# An antibody Fv against a DUF1476 domain-containing protein

The target was a DUF1476 domain-containing protein from Rhizobiaceae.

Target sequence: MADFRDRKKAMEDQYFQDAERTLKLKSRHDRLLAKWIAGLIGRDDVAGYADEITDARFKGGGDAGVLSKALADLQAAGHSISEQDVAAKMREFTVEAAEQL

Starting Fv, numbered sequentially along each chain: VH: EVQLQQSGADLVKPGASVKLSCTASGFTSTRNNMHWVKQRPEQGLEWIGRIEPARGYTKYDPKFQGKATITTDTSSNTAYLQLSSLTSEDTAVYYCASNVNVDGKAMWYWGQGTSVTVSS VL: DIQMTQSPASLSASVGETVTITCRASGNDLYAMAWYQQKQGKSPQLLVYSRDKLADGVPSRFSGSGSGTQYSLKINSLQPEDFGSYYCQHQFGFPWTFGGGTKLEIK

Here is the predicted structure of the unmutated complex.
Amino acid sequence: MADFRDRKKAMEDQYFQDAERTLKLKSRHDRLLAKWIAGLIGRDDVAGYADEITDARFKGGGDAGVLSKALADLQAAGHSISEQDVAAKMREFTVEAAEQL
Amino acid sequence: EVQLQQSGADLVKPGASVKLSCTASGFTSTRNNMHWVKQRPEQGLEWIGRIEPARGYTKYDPKFQGKATITTDTSSNTAYLQLSSLTSEDTAVYYCASNVNVDGKAMWYWGQGTSVTVSS
Amino acid sequence: DIQMTQSPASLSASVGETVTITCRASGNDLYAMAWYQQKQGKSPQLLVYSRDKLADGVPSRFSGSGSGTQYSLKINSLQPEDFGSYYCQHQFGFPWTFGGGTKLEIK
């Protein structure tokens, strides 16, 4: 009974730690991406733009929503950039975000 | 027929200001980015800055901060470059240029240039 | 801010020769490098965008290449109309700085 209850608690604790780490990773990724895009489009309010990126994540089905918004904003600023290039940059920021955890 | 028509040449005194214009025609969208580029006599090209009319975003090269101001009037498809506190270093040809991406292809259009001469 | 170091500043070559002009970016990022040609008294004209894509109407003897911080414009089999000035420009991260230019003259 005690051994089983201790093991169940450990599994629950690990689950919440993994979920928290995932949220931190995505949050750091979105901030890094937003800073990069804000500079490329001339948006001075970087924090406000980061909020828009986060909103796109929740409204647009995660990474797919972020990718779609990033591509649209970069192309509107006149950049000759493909979806594949944006996706590759997002992968780079994911690595950078993981290194900062 | 896509065209950027710039205002005529200016001869101005030191310390004055000028406002150059660049009117776009033949574009299917008013959302083209508008850039300004400086070229002093027998010198290279210097990017001054750009405005994105749709969202009002501007960026300047730091060395033109305080010297140059880029604005637009989207109802007339016109971009403006205002240069303040003119000196002999501002004597140059000024180009406007517009870019847009269509189906992954970059398109760039240039105005004919406007000569500004600052003489004392 | 990204600085563009373009070389050579001037170049003499004969019709039929092949020349290469280079630009070094001060950053370690991949950029949409553009190349322009400018004839005396005329506006610049786009030759290459996105590193290696030719603009419409540009002859195939022109080619762009590069990665990281090093970019090149190559002109195969020079023609009389190819003499003039050439500029690189990076188009990511403001300012969109031009290189210092290369004047290509007939030998």

All structures and binding effects here were computed rather than measured, and may be mistaken.

## CDR-H3 and CDR-L3

The first mutant combined VH N101T with VL F92W and F94Q. VH N101 had hydrogen-bonded to the backbone of target G78 and H79 and rested against S80. Both VL phenylalanines had contacted target L40, with VL F92 also reaching target H79 and I81. The mutant ranked worse than the starting design, which remained the working design. It could not be placed reliably on the target, so contacts offered no explanation.

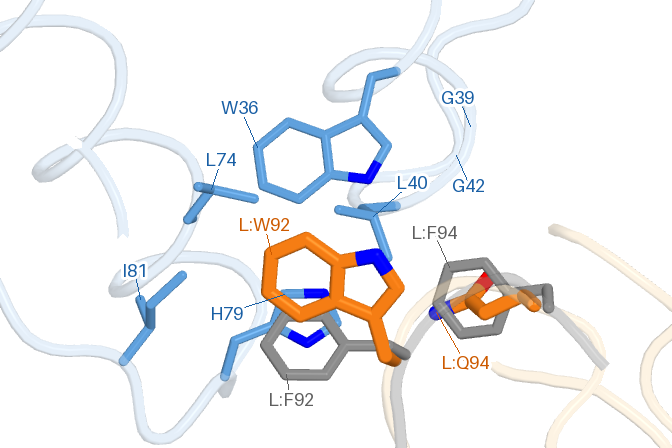
VL F92W and F94Q overlaid on the earlier pose near target W36, L40, H79 and I81, with old side chains gray, new ones orange and target residues blue. Dashes in these pictures mark polar contacts in a single prediction; only those that persist from model to model count as bonds in the text.

VH N101V alone replaced the same asparagine, whose amide had bonded to the target backbone at G78 and H79. Predicted affinity rose, and this became the working design. Valine lay against target Q75, G78, H79 and S80. Its side chain cannot form hydrogen bonds, so a close nonpolar fit was probably worth more here than the amide's bonds, which come at the cost of shedding water. The similarly shaped threonine had appeared only alongside other mutations and could not be judged separately.

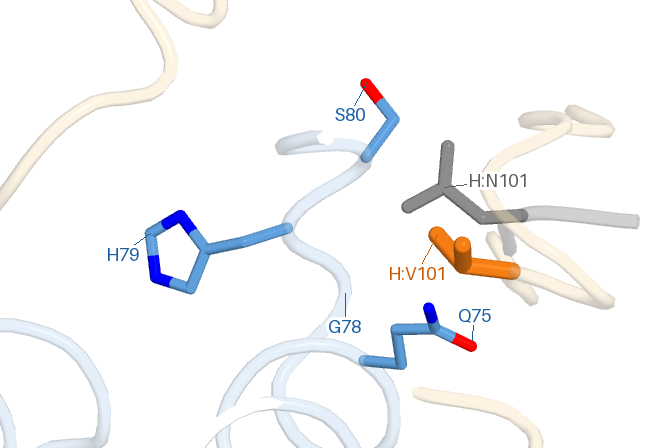
VH N101V beside target Q75, G78, H79 and S80.

## CDR-H2, CDR-L1 and neighboring loops

VH E52R, Y57L and G104A came together. In CDR-H2, E52 had grazed target I41, A76 and A77, while VH Y57 had covered target I41, G42 and R43 and hydrogen-bonded to R43. VH G104, in CDR-H3, had lightly touched target Q75 and S80. The combination was predicted to be strongly deleterious and was dropped. No dependable pose emerged. Losing the tyrosine or placing a positive charge near target R43 could have contributed, but neither was isolated.

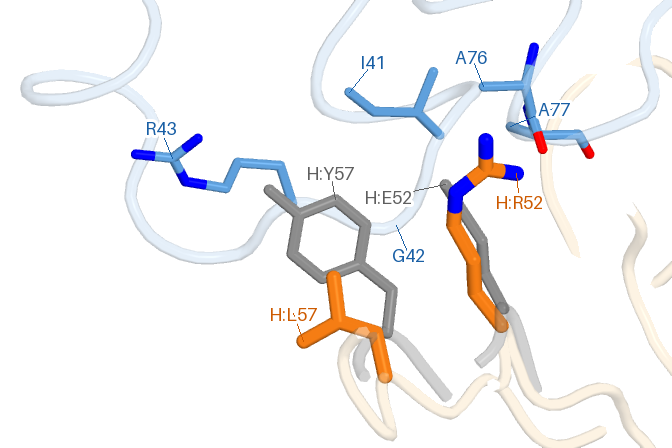
VH E52R and Y57L overlaid on the earlier pose near target I41, G42, R43, A76 and A77.

VL A32F enlarged a CDR-L1 alanine that had no lasting contact with the target. The modelled interface improved, and the mutation was kept. The ring reached target L40, H79 and I81, probably covering a largely hydrophobic patch beyond a methyl group's reach. Elsewhere, the VH G104 backbone gained a hydrogen bond to target S80, while VH N33, VH Y57 and VL Q91 lost contacts with target A77, G42 and H79, respectively.

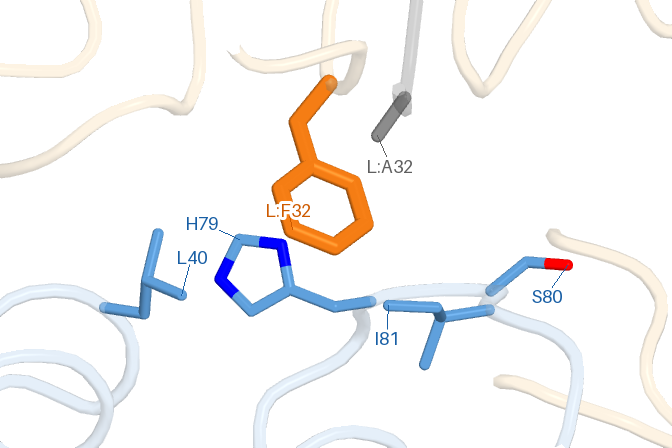
VL A32F beside target L40, H79, S80 and I81.

The next mutant carried VH N33I with VL Y49H and G93A. VH N33, in CDR-H1, had hydrogen-bonded to the backbone of target A76. Framework residue VL Y49 had leaned on target S80, and VL G93, in CDR-L3, had skimmed target G39 and L40. Predicted affinity fell, so none was retained. Isoleucine contacted target A77 but could not supply the hydrogen bond, histidine stayed against S80, and alanine grazed G39. VH R50 also lost its bond to the target I41 backbone, although VH K59 gained one to target G42. The lost backbone bonds may have mattered, but no single mutation could be blamed.

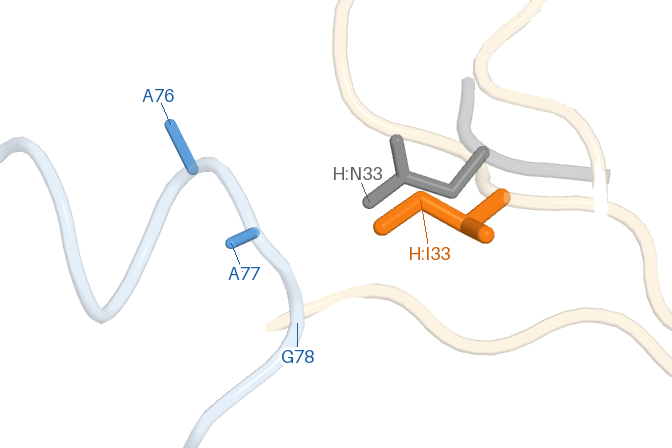
VH N33I beside target A76, A77 and G78.

VH N32Y was combined with VL D29I and F92Y. Neither VH N32 in CDR-H1 nor VL D29 in CDR-L1 had a persistent target contact, and VL F92 by now only brushed target L40. This mutant ranked better, and all three mutations entered the working design. VL Y92 hydrogen-bonded to target W36 and settled against L40, whereas the other new residues remained unengaged. VH N33 regained contact with target A77, and VL S50 bonded to target S80. Adding a hydroxyl while keeping the ring was the likeliest source of the gain, though the combination did not prove it.

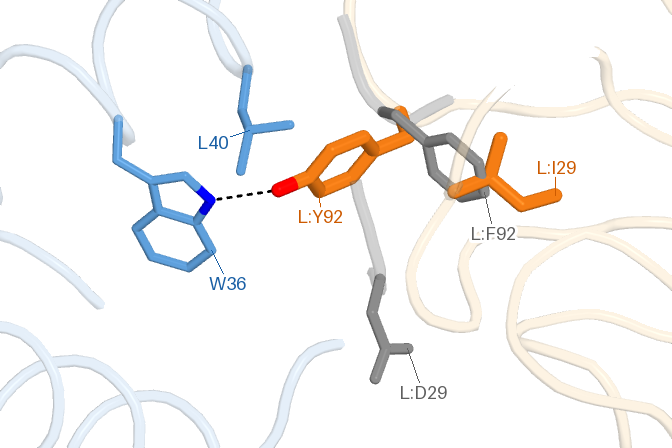
VL F92Y and D29I with target W36 and L40.

VH E52L removed the charge from the CDR-H2 glutamate at the edge of target A76 and A77. The modelled interface deteriorated, and glutamate stayed. Leucine pressed against target A77, but the salt bridge to target D73 shifted from VH R55 to VH R31, and VL Y31 and S50 lost their hydrogen bonds to target D85 and S80. The added nonpolar contact apparently did not repay the disturbance to polar contacts elsewhere.

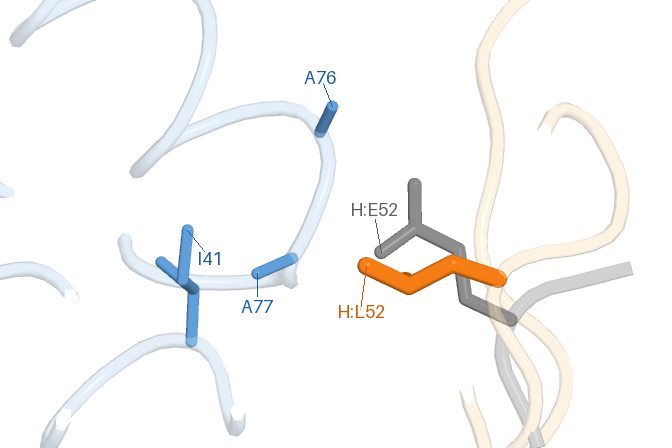
VH E52L beside target I41, A76 and A77.

## Along the VH loops and CDR-L2

VH A106S and M107V, in CDR-H3, were joined by VL D52S in CDR-L2. Of the original residues, only VH A106 had touched the target, lightly at S80. The set was predicted to be neutral and was not adopted. VH S106 merely grazed target G78 and S80, and the other two stayed out of contact. VL Y31 and F32 gained packing against target I81 and W36, perhaps offsetting lost hydrogen bonds to target D85 and S80.

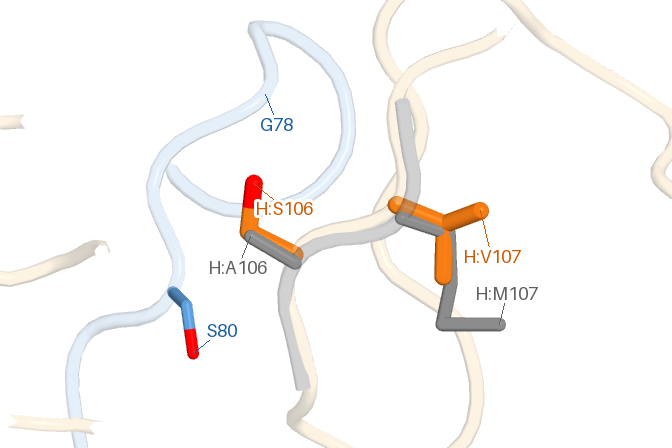
VH A106S and M107V with target G78 and S80.

On its own, VH A106S added a hydroxyl to the alanine bordering target S80. Predicted affinity held about level, and alanine was retained. Serine touched target S80 just as lightly, suggesting that its hydroxyl found no useful partner.

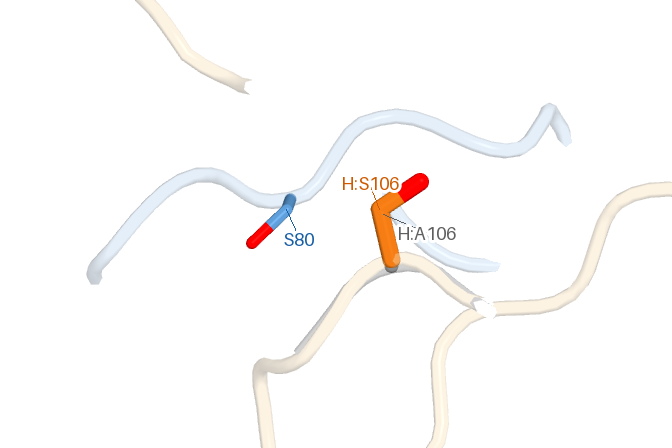
VH A106S beside target S80.

VH R31D reversed the charge of a CDR-H1 residue with no regular target partner. The mutant ranked about the same and was set aside. Aspartate found no partner either, so charge here seemed to matter little.

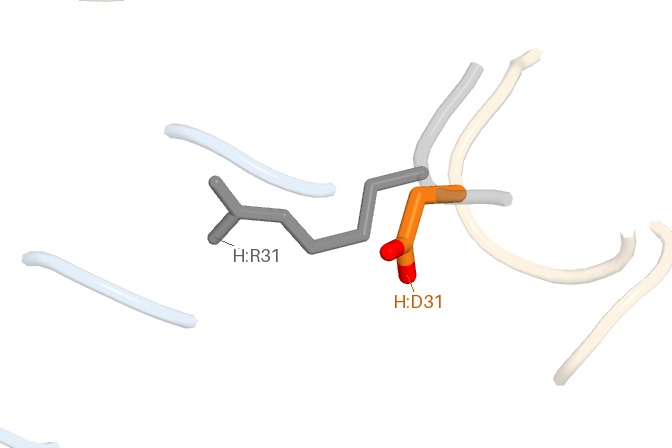
VH R31D, with no target residue close enough to draw.

VH P53V replaced a CDR-H2 proline that made no sustained target contact. Its predicted effect was neutral, leaving the working design unchanged. Valine also stayed clear of the target, and the loop apparently tolerated losing proline's rigidity. The hydrogen bond from VL S50 to target S80 disappeared without evident cost.

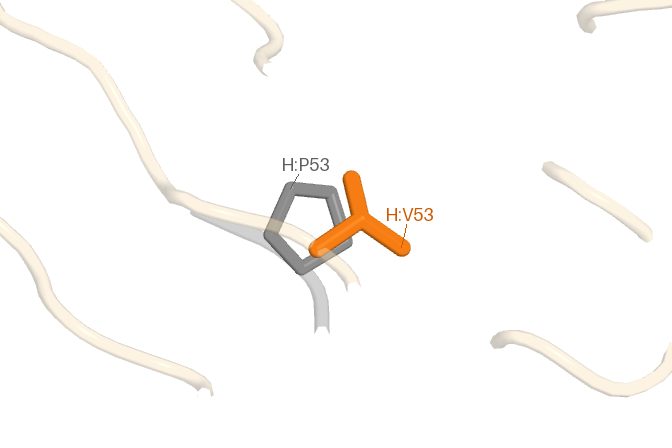
VH P53V, with no target residue close enough to draw.

## Around target D44 and D85

VH K59D and A106N were tried with VL Y31D. VH K59, in CDR-H2, had lain against target G42 and formed a salt bridge with D44. VH A106 had skimmed target S80, and VL Y31, in CDR-L1, had both packed against and hydrogen-bonded to target D85. Predicted affinity fell sharply, and the mutant was discarded. VH D59 only brushed target I41 and G42, VL D31 had no stable contact, and VH N106 rested on target S80. Partners of the acidic target residues D44 and D85 had themselves become short and acidic, so lost bonds and charge repulsion were plausible causes, though their shares were unknown.

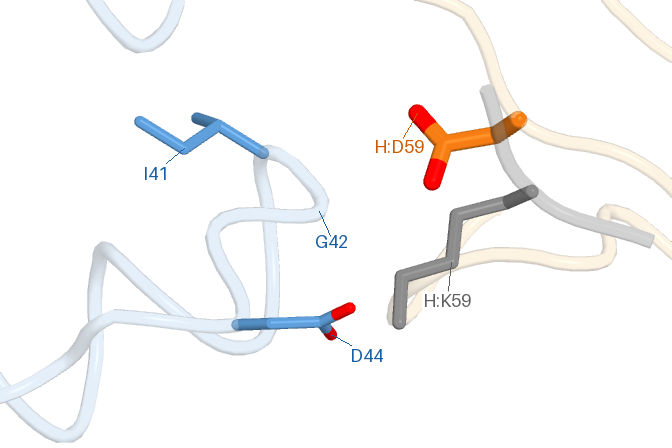
VH K59D beside target I41, G42 and D44.

## CDR-L3 and the base of CDR-H3

VL F94I put a branched aliphatic side chain in place of the CDR-L3 ring, which in the working design sat on target I41 and G42. It ranked far worse and was not kept. No trustworthy pose was available to explain why. Because glycine leaves its backbone exposed, a flat ring may have suited target G42 particularly well.

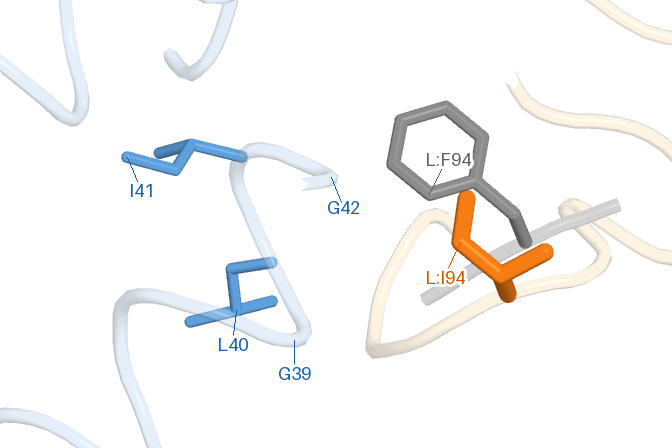
VL F94I with target G39, L40, I41 and G42.

VH M107V, now alone, shortened a CDR-H3 methionine that did not steadily engage the target. Predicted affinity scarcely moved, and methionine stayed. Valine likewise made no lasting contact, consistent with the earlier neutral combination containing it.

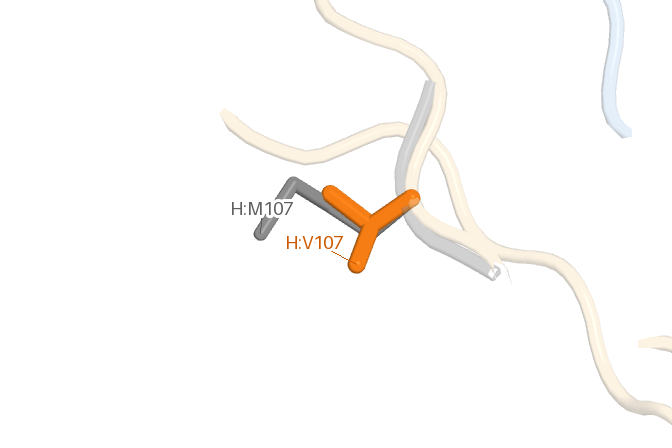
VH M107V, with no target residue close enough to draw.

VL Y92M replaced the tyrosine that hydrogen-bonded to target W36 and lay against L40. The mutation was predicted to be deleterious and was dropped. Methionine preserved the L40 contact but not the bond, although VL F32 now touched target W36. VH R55 and Y57 also lost their polar links to target D73 and R43. Nonpolar bulk alone thus seemed insufficient, supporting a role for the tyrosine hydroxyl.

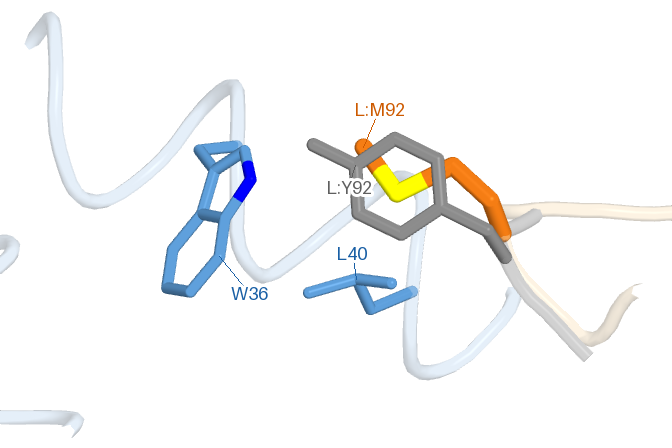
VL Y92M beside target W36 and L40.

VL F94L exchanged the ring on target I41 and G42 for leucine. The modelled interface deteriorated severely, so phenylalanine remained. Leucine made only glancing contact with target G39, I41 and G42, and VH Y57 lost its hydrogen bond to target R43. Together with the isoleucine result, this suggested that the position needed the ring's shape and reach as well as hydrophobicity.

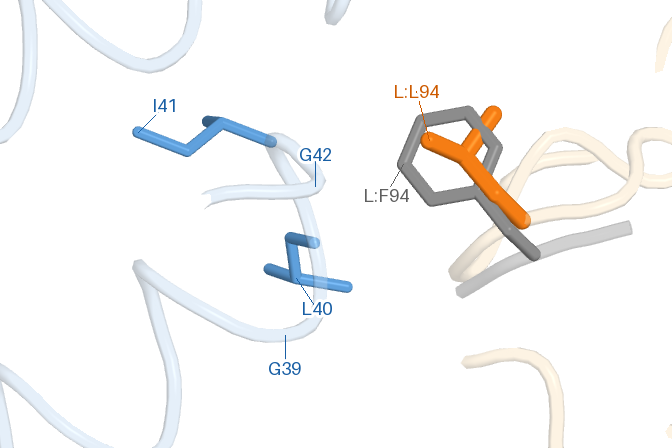
VL F94L beside target G39, L40, I41 and G42.

VH N99I replaced a CDR-H3 asparagine that hydrogen-bonded to the backbone of target G78. The mutant ranked worse and was not carried forward. Isoleucine contacted G78 without bonding to it, VH N33 lost its hold on target A76 and A77, and VH R55 left target D73 and approached the like-charged R43. Unlike the amide at VH 101, this one probably helped organize the surrounding polar contacts.

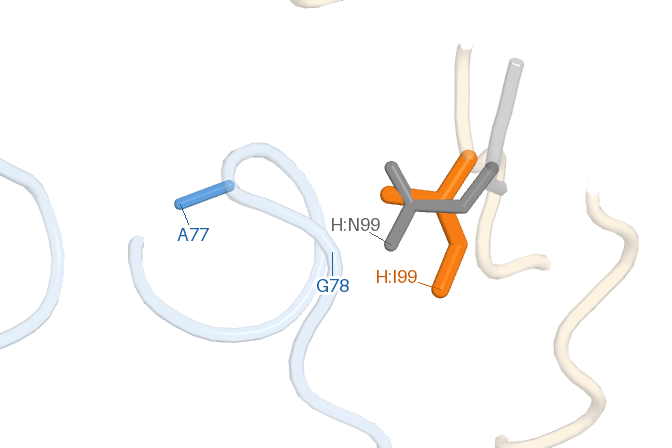
VH N99I beside target A77 and G78.

VL G93D added an acidic side chain where glycine had lightly touched target G39 and L40. Predicted affinity dropped steeply, and glycine was retained. Aspartate made similarly faint contacts, and VL S50 lost its bond to target S80. Neutral mutants had lost that bond too, so the contacts did not explain the drop. Loop strain or an unpaired charge near target L40 were possibilities.

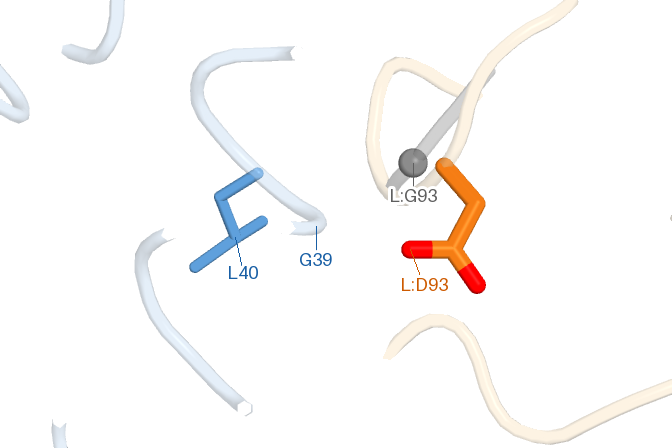
VL G93D beside target G39 and L40.

## The whole interface

The best design carried VH N32Y and N101V with VL D29I, A32F and F92Y. It ranked far better than the start, and its interface was predicted with confidence.

Final Fv: VH: EVQLQQSGADLVKPGASVKLSCTASGFTSTRYNMHWVKQRPEQGLEWIGRIEPARGYTKYDPKFQGKATITTDTSSNTAYLQLSSLTSEDTAVYYCASNVVVDGKAMWYWGQGTSVTVSS VL: DIQMTQSPASLSASVGETVTITCRASGNILYFMAWYQQKQGKSPQLLVYSRDKLADGVPSRFSGSGSGTQYSLKINSLQPEDFGSYYCQHQYGFPWTFGGGTKLEIK

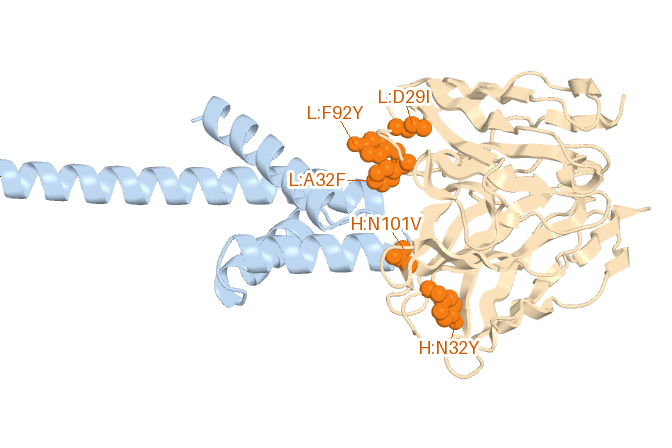
The final complex, with the target pale blue, the binder pale orange and side chains that differ from the start as orange spheres.

The predictions favored aromatic VL side chains over the target surface around L40 and H79: F32 against target L40, H79 and I81, Y92 bonding to target W36, F94 on target I41 and G42, and the unvaried W96 on target H79. They also favored a compact nonpolar valine at VH 101, against target Q75 and G78 to S80.

Polar side chains completed the modelled interface. VH N33, R50 and N99 bonded to the target backbone at A76, I41 and G78, respectively. Basic VH R55 and K59 paired with target D73 and D44, while the tyrosines VH Y57 and VL Y31 bonded to target R43 and D85. Among these, only VH N99 was mutated alone.

The predictions argued against aliphatic replacements at VL 92 and 94, aspartate at VL 93, leucine at VH 52 and isoleucine at VH 99. They also disfavored a combination that put acidic residues opposite target D44 and D85. The single mutations at VH 31, 53, 106 and 107, positions with little or no target contact, offered no predicted gain.